The starting design is a nanobody modelled against the monothiol bacilliredoxin BrxC of Bacillus subtilis, resting its CDR loops and part of its framework on a mostly helical patch.

Nanobody: QVQLVESGGGLVQAGGSLRLSCAASGFTGPAYYMGWYRQAPGKQRELVAAIFGDDDIHYADFVKGRFTISRGNAKNTVYLQMNSLSVEDTAVYYCATVVRGRSSGSYSAYWGQGTQVTVSS

Target: MAKQLIQSEEEFKRIAEQEGVFVFLKHSTTCPISQAAFHEFDAFANQHEDVPAYYLQVQEARPLSNFIAETYGVKHESPQIFIIQNGEVKWHTSHSQITEAAIEQHLS

Predicted complex (target, then binder):
């Protein structure tokens, strides 16, 4: 299954309960760097179909974006990516550091 | 210094067409992507279309098949063909490019100065 857009805290809570690993991107449709990060994220998701991949659009989901920052204690950035494993943040990064290679490196 | 030069904006009646063009220079190699953003008065800037180095293309949902982004023959040149224009398309249209920096995993973004598109009823 390809990358999946989520828009609500309720959707995220269900996703966050899953065991194993998933990746999650905060994407800003107003920002060219975020569009580059989104393209890298999409390439990752297409090559790693066994890893659930989710994203939000910050302008359309501000409450969810804030909830995620509060839940994990990680300052909001956009673009920003998380690797979540068994309910905990395994790794996160932001802006131009978001690449397919960086995501792959931190999965293992 | 990176420069982006847009052209093709102007006044057009609703239902009409315009073709925007953008040429980028001042960096070596191809851009990571080139694209078009727009900003209407009182609104946030928003993506319209982007074309990536692997020829993948992304359009915003509001485009609904009316616009087409394409590459020109000249290096780092893109066009936006805009058909079936409506008054809601009135905005300043900006060319943007993202280029990979000298270190792996680093990107820089650059903007043109914008070209006005005005759609009258």
């Amino acid at each position: 299954m390809a990358k999946q857009l989520i828009q609500s805290e309720e959707e995220f809570k269900r996703i966050a309960e899953q065991e194993g690993v998933f990746v999650f991107l905060k994407h800003s449709t107003t920002c060219p760097i975020s569009q580059a990060a989104f393209h890298e994220f999409d390439a990752f998701a297409n090559q790693h179909e066994d890893v659930p991949a989710y994203y939000l659009q910050v302008q359309e989901a501000r409450p969810l974006s804030n909830f995620i920052a509060e839940t994990y204690g990680v300052k909001h950035e956009s673009p920003q990516i998380f690797i979540i494993q068994n309910g905990e943040v395994k790794w996160h990064t932001s802006h131009s550091q978001i690449t397919e290679a960086a995501i792959e490196q931190h999965l293992s | 210094q990176v420069q982006l030069v847009e052209s093709g904006g102007g006044l057009v009646q609703a239902g009409g067409s315009l073709r925007l063009s953008c040429a980028a220079s001042g960096f070596t190699g191809p851009a990571y992507y080139m694209g078009w953003y727009r900003q209407a008065p009182g609104k946030q800037r928003e993506l319209v279309a982007a074309i990536f180095g692997d020829d993948d293309i992304h359009y915003a949902d509001f485009v609904k098949g009316r616009f087409t982004i394409s590459r020109g023959n000249a290096k780092n040149t893109v066009y936006l063909q805009m058909n079936s224009l409506s008054v809601e398309d009135t905005a300043v249209y900006y060319c943007a490019t993202v280029v990979r920096g000298r270190s792996s995993g680093s990107y820089s973004a650059y903007w043109g100065q914008g070209t006005q598109v005005t759609v009258s009823s």

Numbering is sequential along each chain, not an antibody scheme. The binder's Y33, Y37, V98, A109 and W111 surround target P32, while its L47 forms a backbone hydrogen bond with target T29. Binder F52 and D54 meet target H39, binder Y32 and R100 engage target E40, and binder Y107 lies against target A36 and S96. Below, residues belong to the binder unless marked as the target's. All structures, and all verdicts on binding, are computed rather than measured.

Do Y32->W, F52->Q and S106->T together loosen the binder's hold? Yes, the predicted hold is much weaker. W32 gives up tyrosine's contacts with target A36 and E40, and Y33 loses its hydrogen bond to the backbone of target P32. Q52 adds a hydrogen bond to target H39, while T106 stays peripheral. No single swap can be blamed.

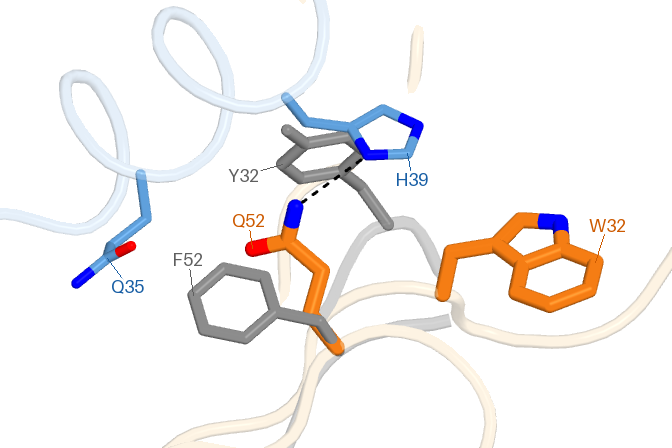
F52->Q and Y32->W near target Q35 and H39, with the old binder laid onto the new pose, old side chains gray, new ones orange and target residues blue. Here and below, any dashes link polar atoms that lie close in one sampled model; a bond that most other predictions lack is treated as absent in the text.

Is V98->W an improvement or a regression on the parent sequence? A large predicted regression. This CDR3 valine sits against target P32 and I33, and tryptophan leaves the binder without a reliable pose. The double ring is probably too bulky for the space.

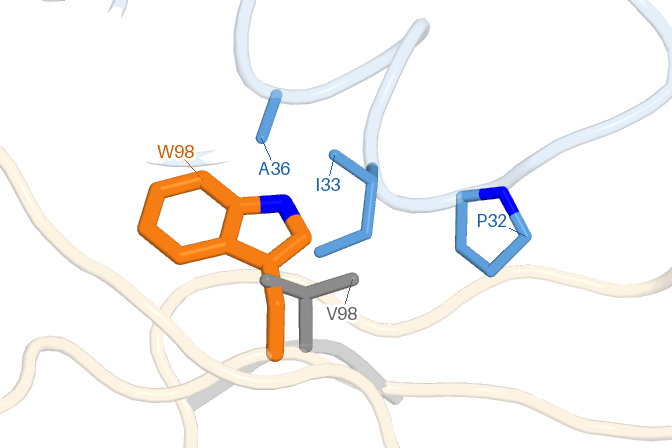
V98->W beside target P32, I33 and A36.

Is V98->M an upgrade? No, it is modelled as a steep downgrade. Methionine keeps target I33 and reaches target A36 but leaves target P32, and A109 loses target I33. Hydrophobicity alone seems insufficient, with valine's compact shape fitting better.

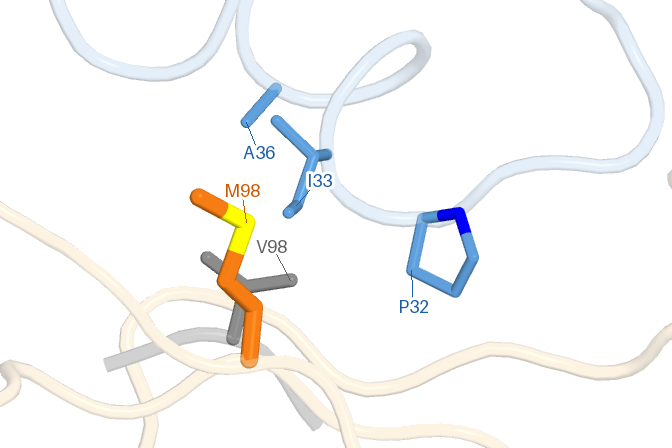
V98->M beside target P32, I33 and A36.

Does combining Y32->E, G105->S and Y107->T help, hurt or do neither? The predicted effect is neutral. E32 has no lasting contact and T107 leaves target A36. In possible compensation, S105 makes a backbone hydrogen bond to target S96, D56 bonds to target H39, and F52 spreads onto target Q35 and A36.

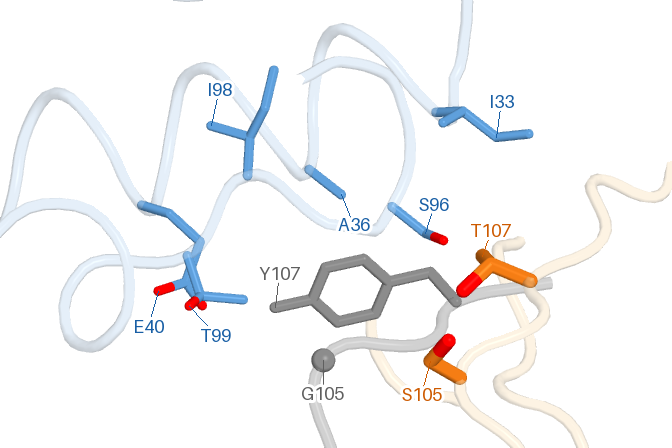
Y107->T and G105->S with target I33, A36, E40 and S96.

Do Y33->W, D54->Q and V98->I weaken the hold? Yes, the computed hold drops sharply. W33 loses the hydrogen bond to target P32, and Q54 the one to target H39. I98 keeps valine's partners and adds target A36, but A109 comes off target P32. Crowding at position 98 is plausible again, though not isolated here.

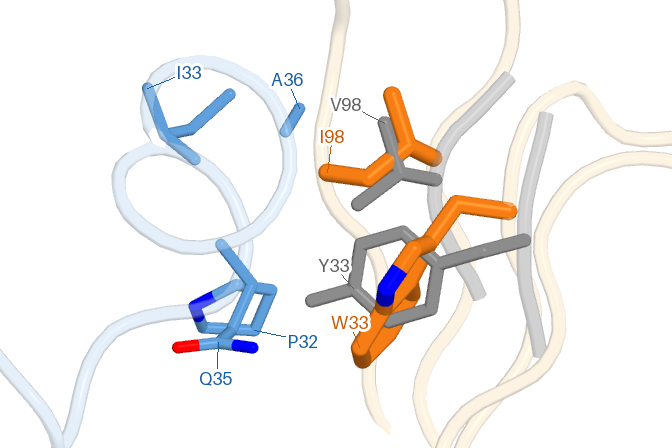
Y33->W and V98->I against target P32, I33, Q35 and A36.

Is S106->E an improvement or a regression? A predicted improvement, and this design becomes the parent sequence. Serine only grazes target S96, whereas the longer glutamate reaches from CDR3 to hydrogen-bond with that loop residue. Y107 also gains contact with target I33. Either change might contribute.

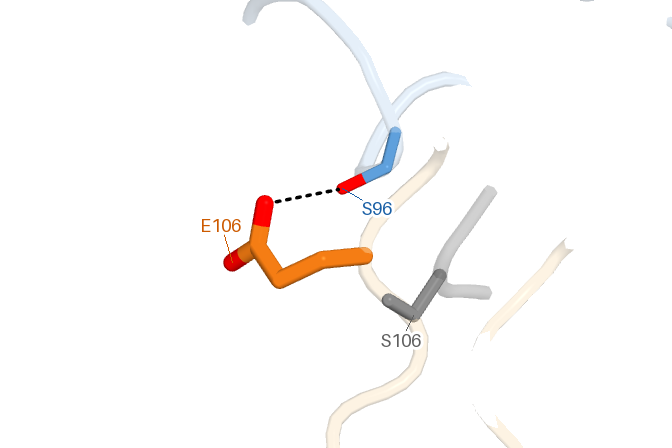
S106->E beside target S96.

Is E106->L an upgrade? No, more of a sidegrade in the prediction. Leucine's side chain cannot hydrogen-bond and merely brushes target S96. Since this costs little, the glutamate's bond alone probably does not explain the preceding gain.

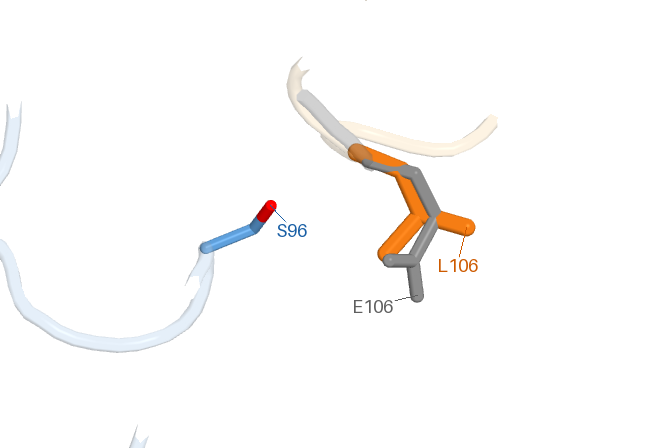
E106->L beside target S96.

How do F52->G and A109->F rate: helpful, harmful or neutral? Very harmful to predicted binding, and no dependable pose emerges. Glycine removes the CDR2 ring that lies on target H39, while phenylalanine adds bulk where alanine fits against target P32 and I33. Either could be responsible.

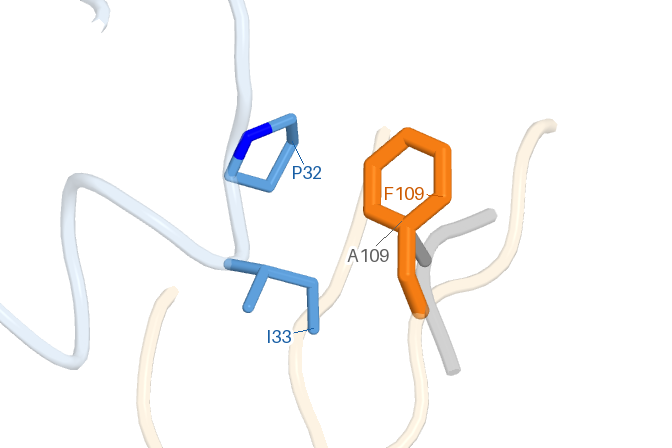
A109->F beside target P32 and I33.

Do Y33->M and A109->S reduce the hold? No, the predicted hold becomes slightly firmer, and both join the parent sequence. In CDR1, methionine still covers target P32 and Q35, without tyrosine's hydrogen bond or its contact with target A36. Serine stays small and keeps target P32 and I33. The contacts do not clearly explain the gain.

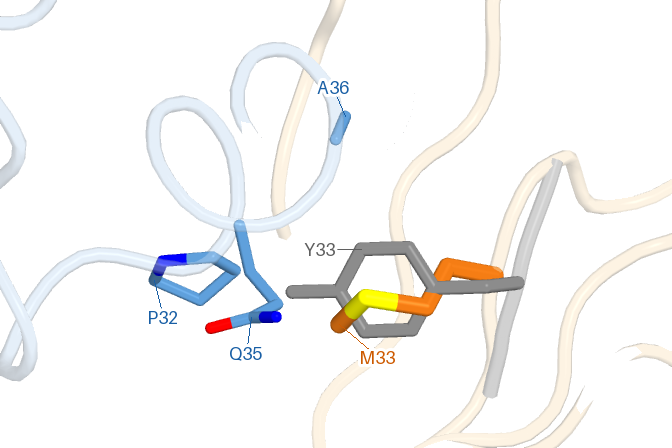
Y33->M with target P32, Q35 and A36.

Does H58->D improve on the parent sequence or fall behind it? Neither, as modelled binding is on par. In CDR2, aspartate turns a glancing contact with target Q35 into a hydrogen bond. Perhaps offsetting this, L47 leaves that glutamine and Y107 leaves target I33 and A36.

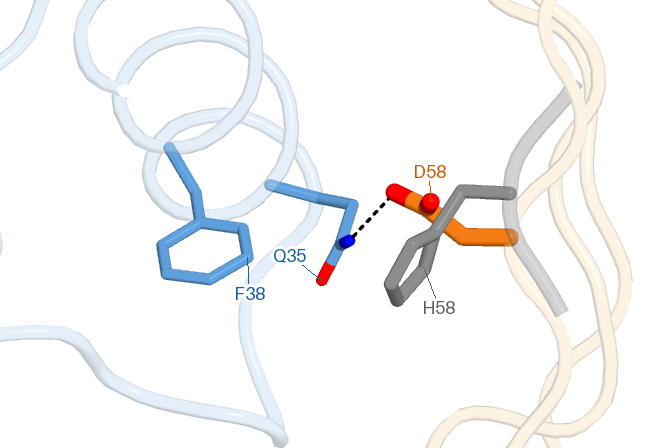
H58->D near target Q35 and F38.

Is the design with M33->V, D54->H and Y107->W an upgrade? No, a predicted sidegrade. Tryptophan extends onto target A37 and H95, but the shorter V33 lets go of target P32 and Q35, and H54 finds no stable partner. Gains and losses may cancel.

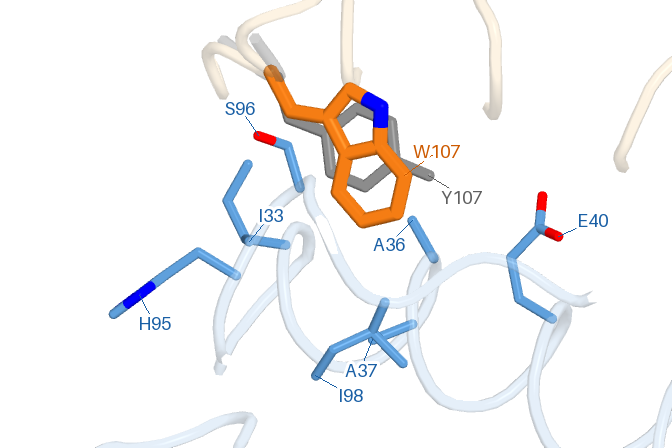
Y107->W with target I33, A36, A37, H95 and S96.

Do D54->S and H58->N help, hurt or leave binding alone? They are computed to be neutral. Position 54 only skims target H39 before and after. N58 hydrogen-bonds to target Q35, as aspartate does, and again L47 loses its contact there.

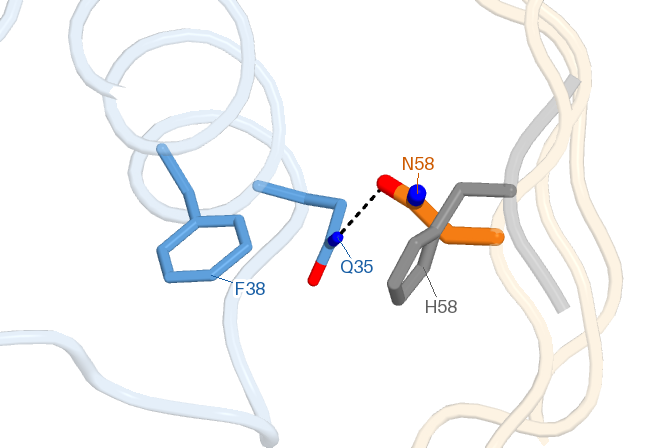
H58->N near target Q35 and F38.

Do D56->I, S104->T and Y107->F loosen the hold? No, the expected hold is about the same. Isoleucine rests on target H39 as aspartate does, and position 104 remains unengaged. F107 keeps target A36 and S96 and gains target E40, but loses target I33 and a backbone hydrogen bond to target S96.

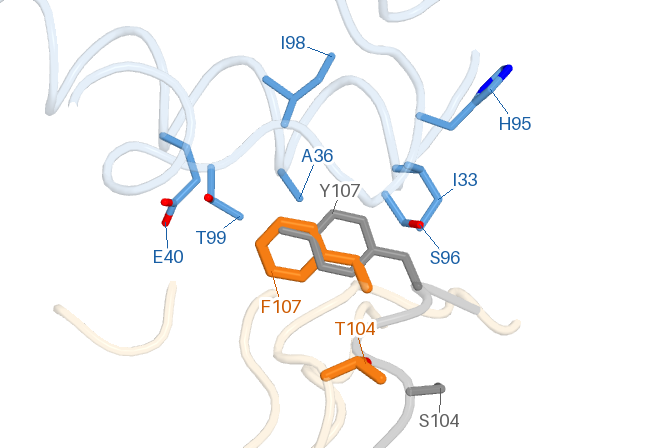
Y107->F and S104->T with target I33, A36, E40 and S96.

Are G105->N and E106->S an improvement or a regression? Neither, by prediction. Both new residues only graze the loop around target S96, and the hydrogen bonds to it from positions 106 and 107 disappear. New contacts from Y32 to target H39 and E40 may compensate.

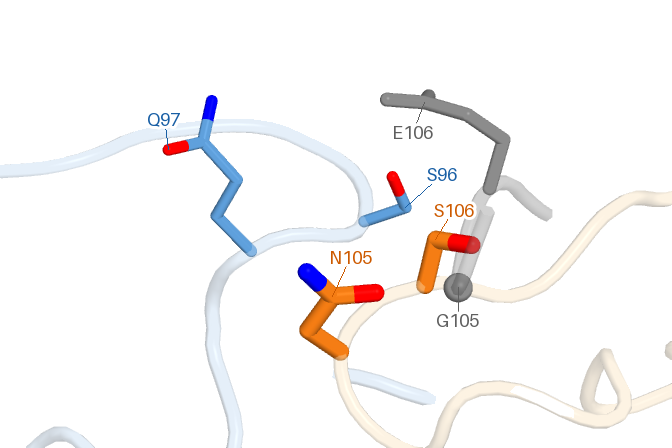
E106->S and G105->N near target S96 and Q97.

Is G105->T an upgrade? No, it is modelled as a sideways move. T105 gains a backbone hydrogen bond to target S96, while Y107 loses its own, along with its packing against target I33 and A36. CDR3 appears to trade one attachment for another.

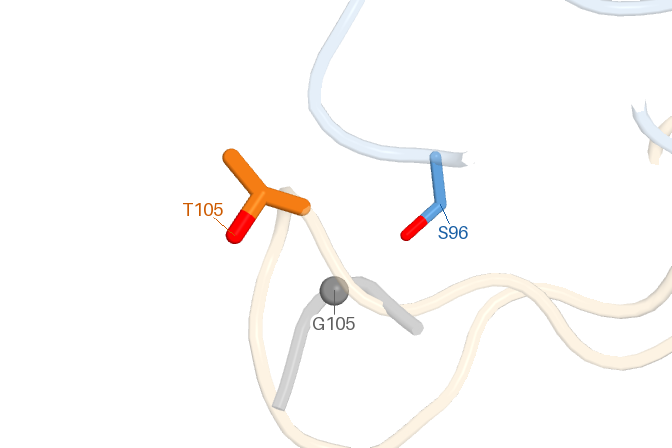
G105->T beside target S96.

Are D55->G, H58->D and Y107->L together helpful, harmful or neutral? They help predicted binding, and all three enter the parent sequence. D58 hydrogen-bonds to target Q35, and F52 settles against it too. G55, like the aspartate it replaces, has no lasting contact, and L107 retains only target S96. Since H58->D alone is neutral, the gain seems to need at least one companion swap. Here L47 keeps its contact with target Q35, which may matter.

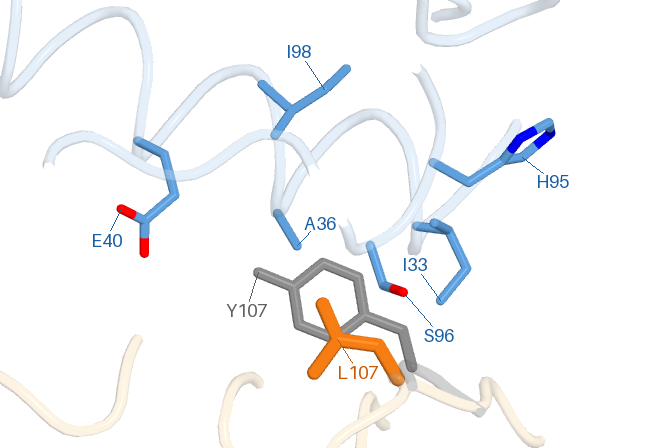
Y107->L with target I33, A36, E40 and S96.

Do D58->H, E106->L and S108->L reduce the hold? Yes, the predicted hold is weaker. Histidine forfeits the hydrogen bond to target Q35, while positions 106 and 108 only brush target S96 and I33, respectively, in either design. Because E106->L alone is neutral in an earlier parent sequence, the lost bond is a reasonable suspect, though unproven.

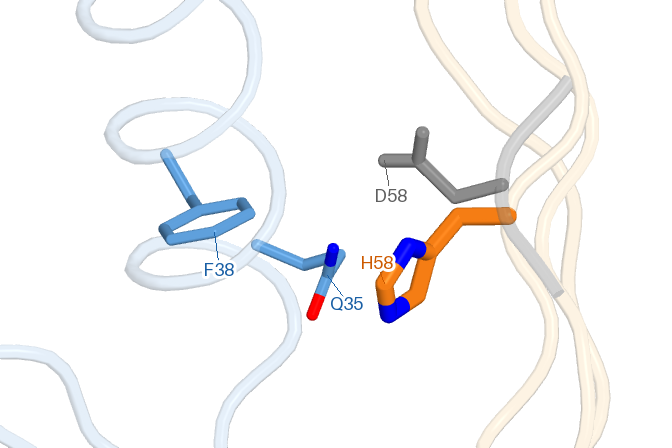
D58->H near target Q35 and F38.

Is the design with D56->I, S103->R and L107->F an improvement or a regression? Neither, with computed binding on par. I56 keeps target H39, and R103 finds no steady partner. Phenylalanine adds target A36, E40 and T99 and a backbone hydrogen bond with target S96, while L47 leaves target Q35. A broader footprint at position 107 again brings no evident benefit.

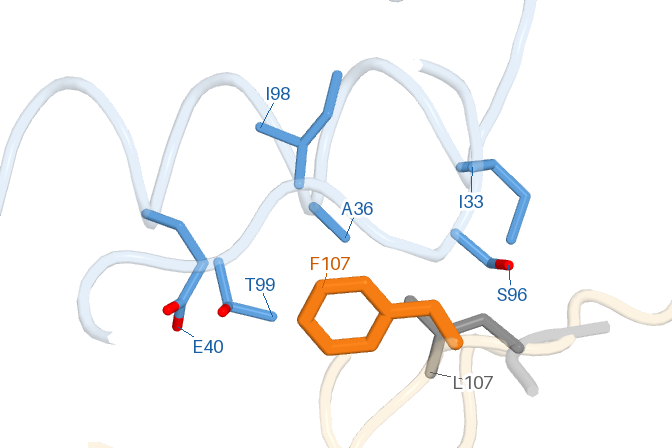
L107->F with target A36, E40, S96 and T99.

The best design overall carries Y33->M, D55->G, H58->D, S106->E, Y107->L and A109->S. It is predicted to bind far better than the start, with a confidently modelled interface.

Its sequence: QVQLVESGGGLVQAGGSLRLSCAASGFTGPAYMMGWYRQAPGKQRELVAAIFGDGDIDYADFVKGRFTISRGNAKNTVYLQMNSLSVEDTAVYYCATVVRGRSSGELSSYWGQGTQVTVSS

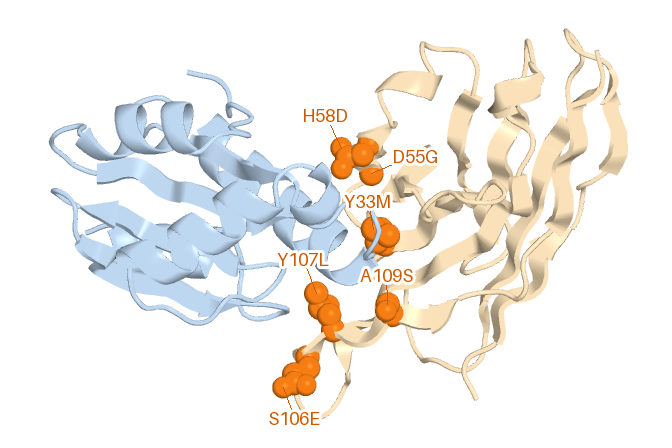
The whole final complex, with the target pale blue, the binder pale orange and side chains that differ from the start as orange spheres.

Against BrxC, the predictions favor a close fit around target P32 and I33, built from binder M33, V98 and S109 with framework Y37 and W111, while L47 pairs its backbone with target T29. Position 98 does best as valine, and position 109 suits a small alanine or serine. Along the helix, they favor F52 against target Q35 and H39, and a hydrogen-bonding aspartate at position 58, in the company of G55 and L107. Near target S96 the demands are looser: glutamate is favored at position 106, though leucine does about as well, and positions 105 and 107 accept varied side chains. The clearest thing to avoid is a larger residue at position 98. Bulk at position 109 and loss of the F52 ring also look unfavorable, although that evidence comes only from combined swaps.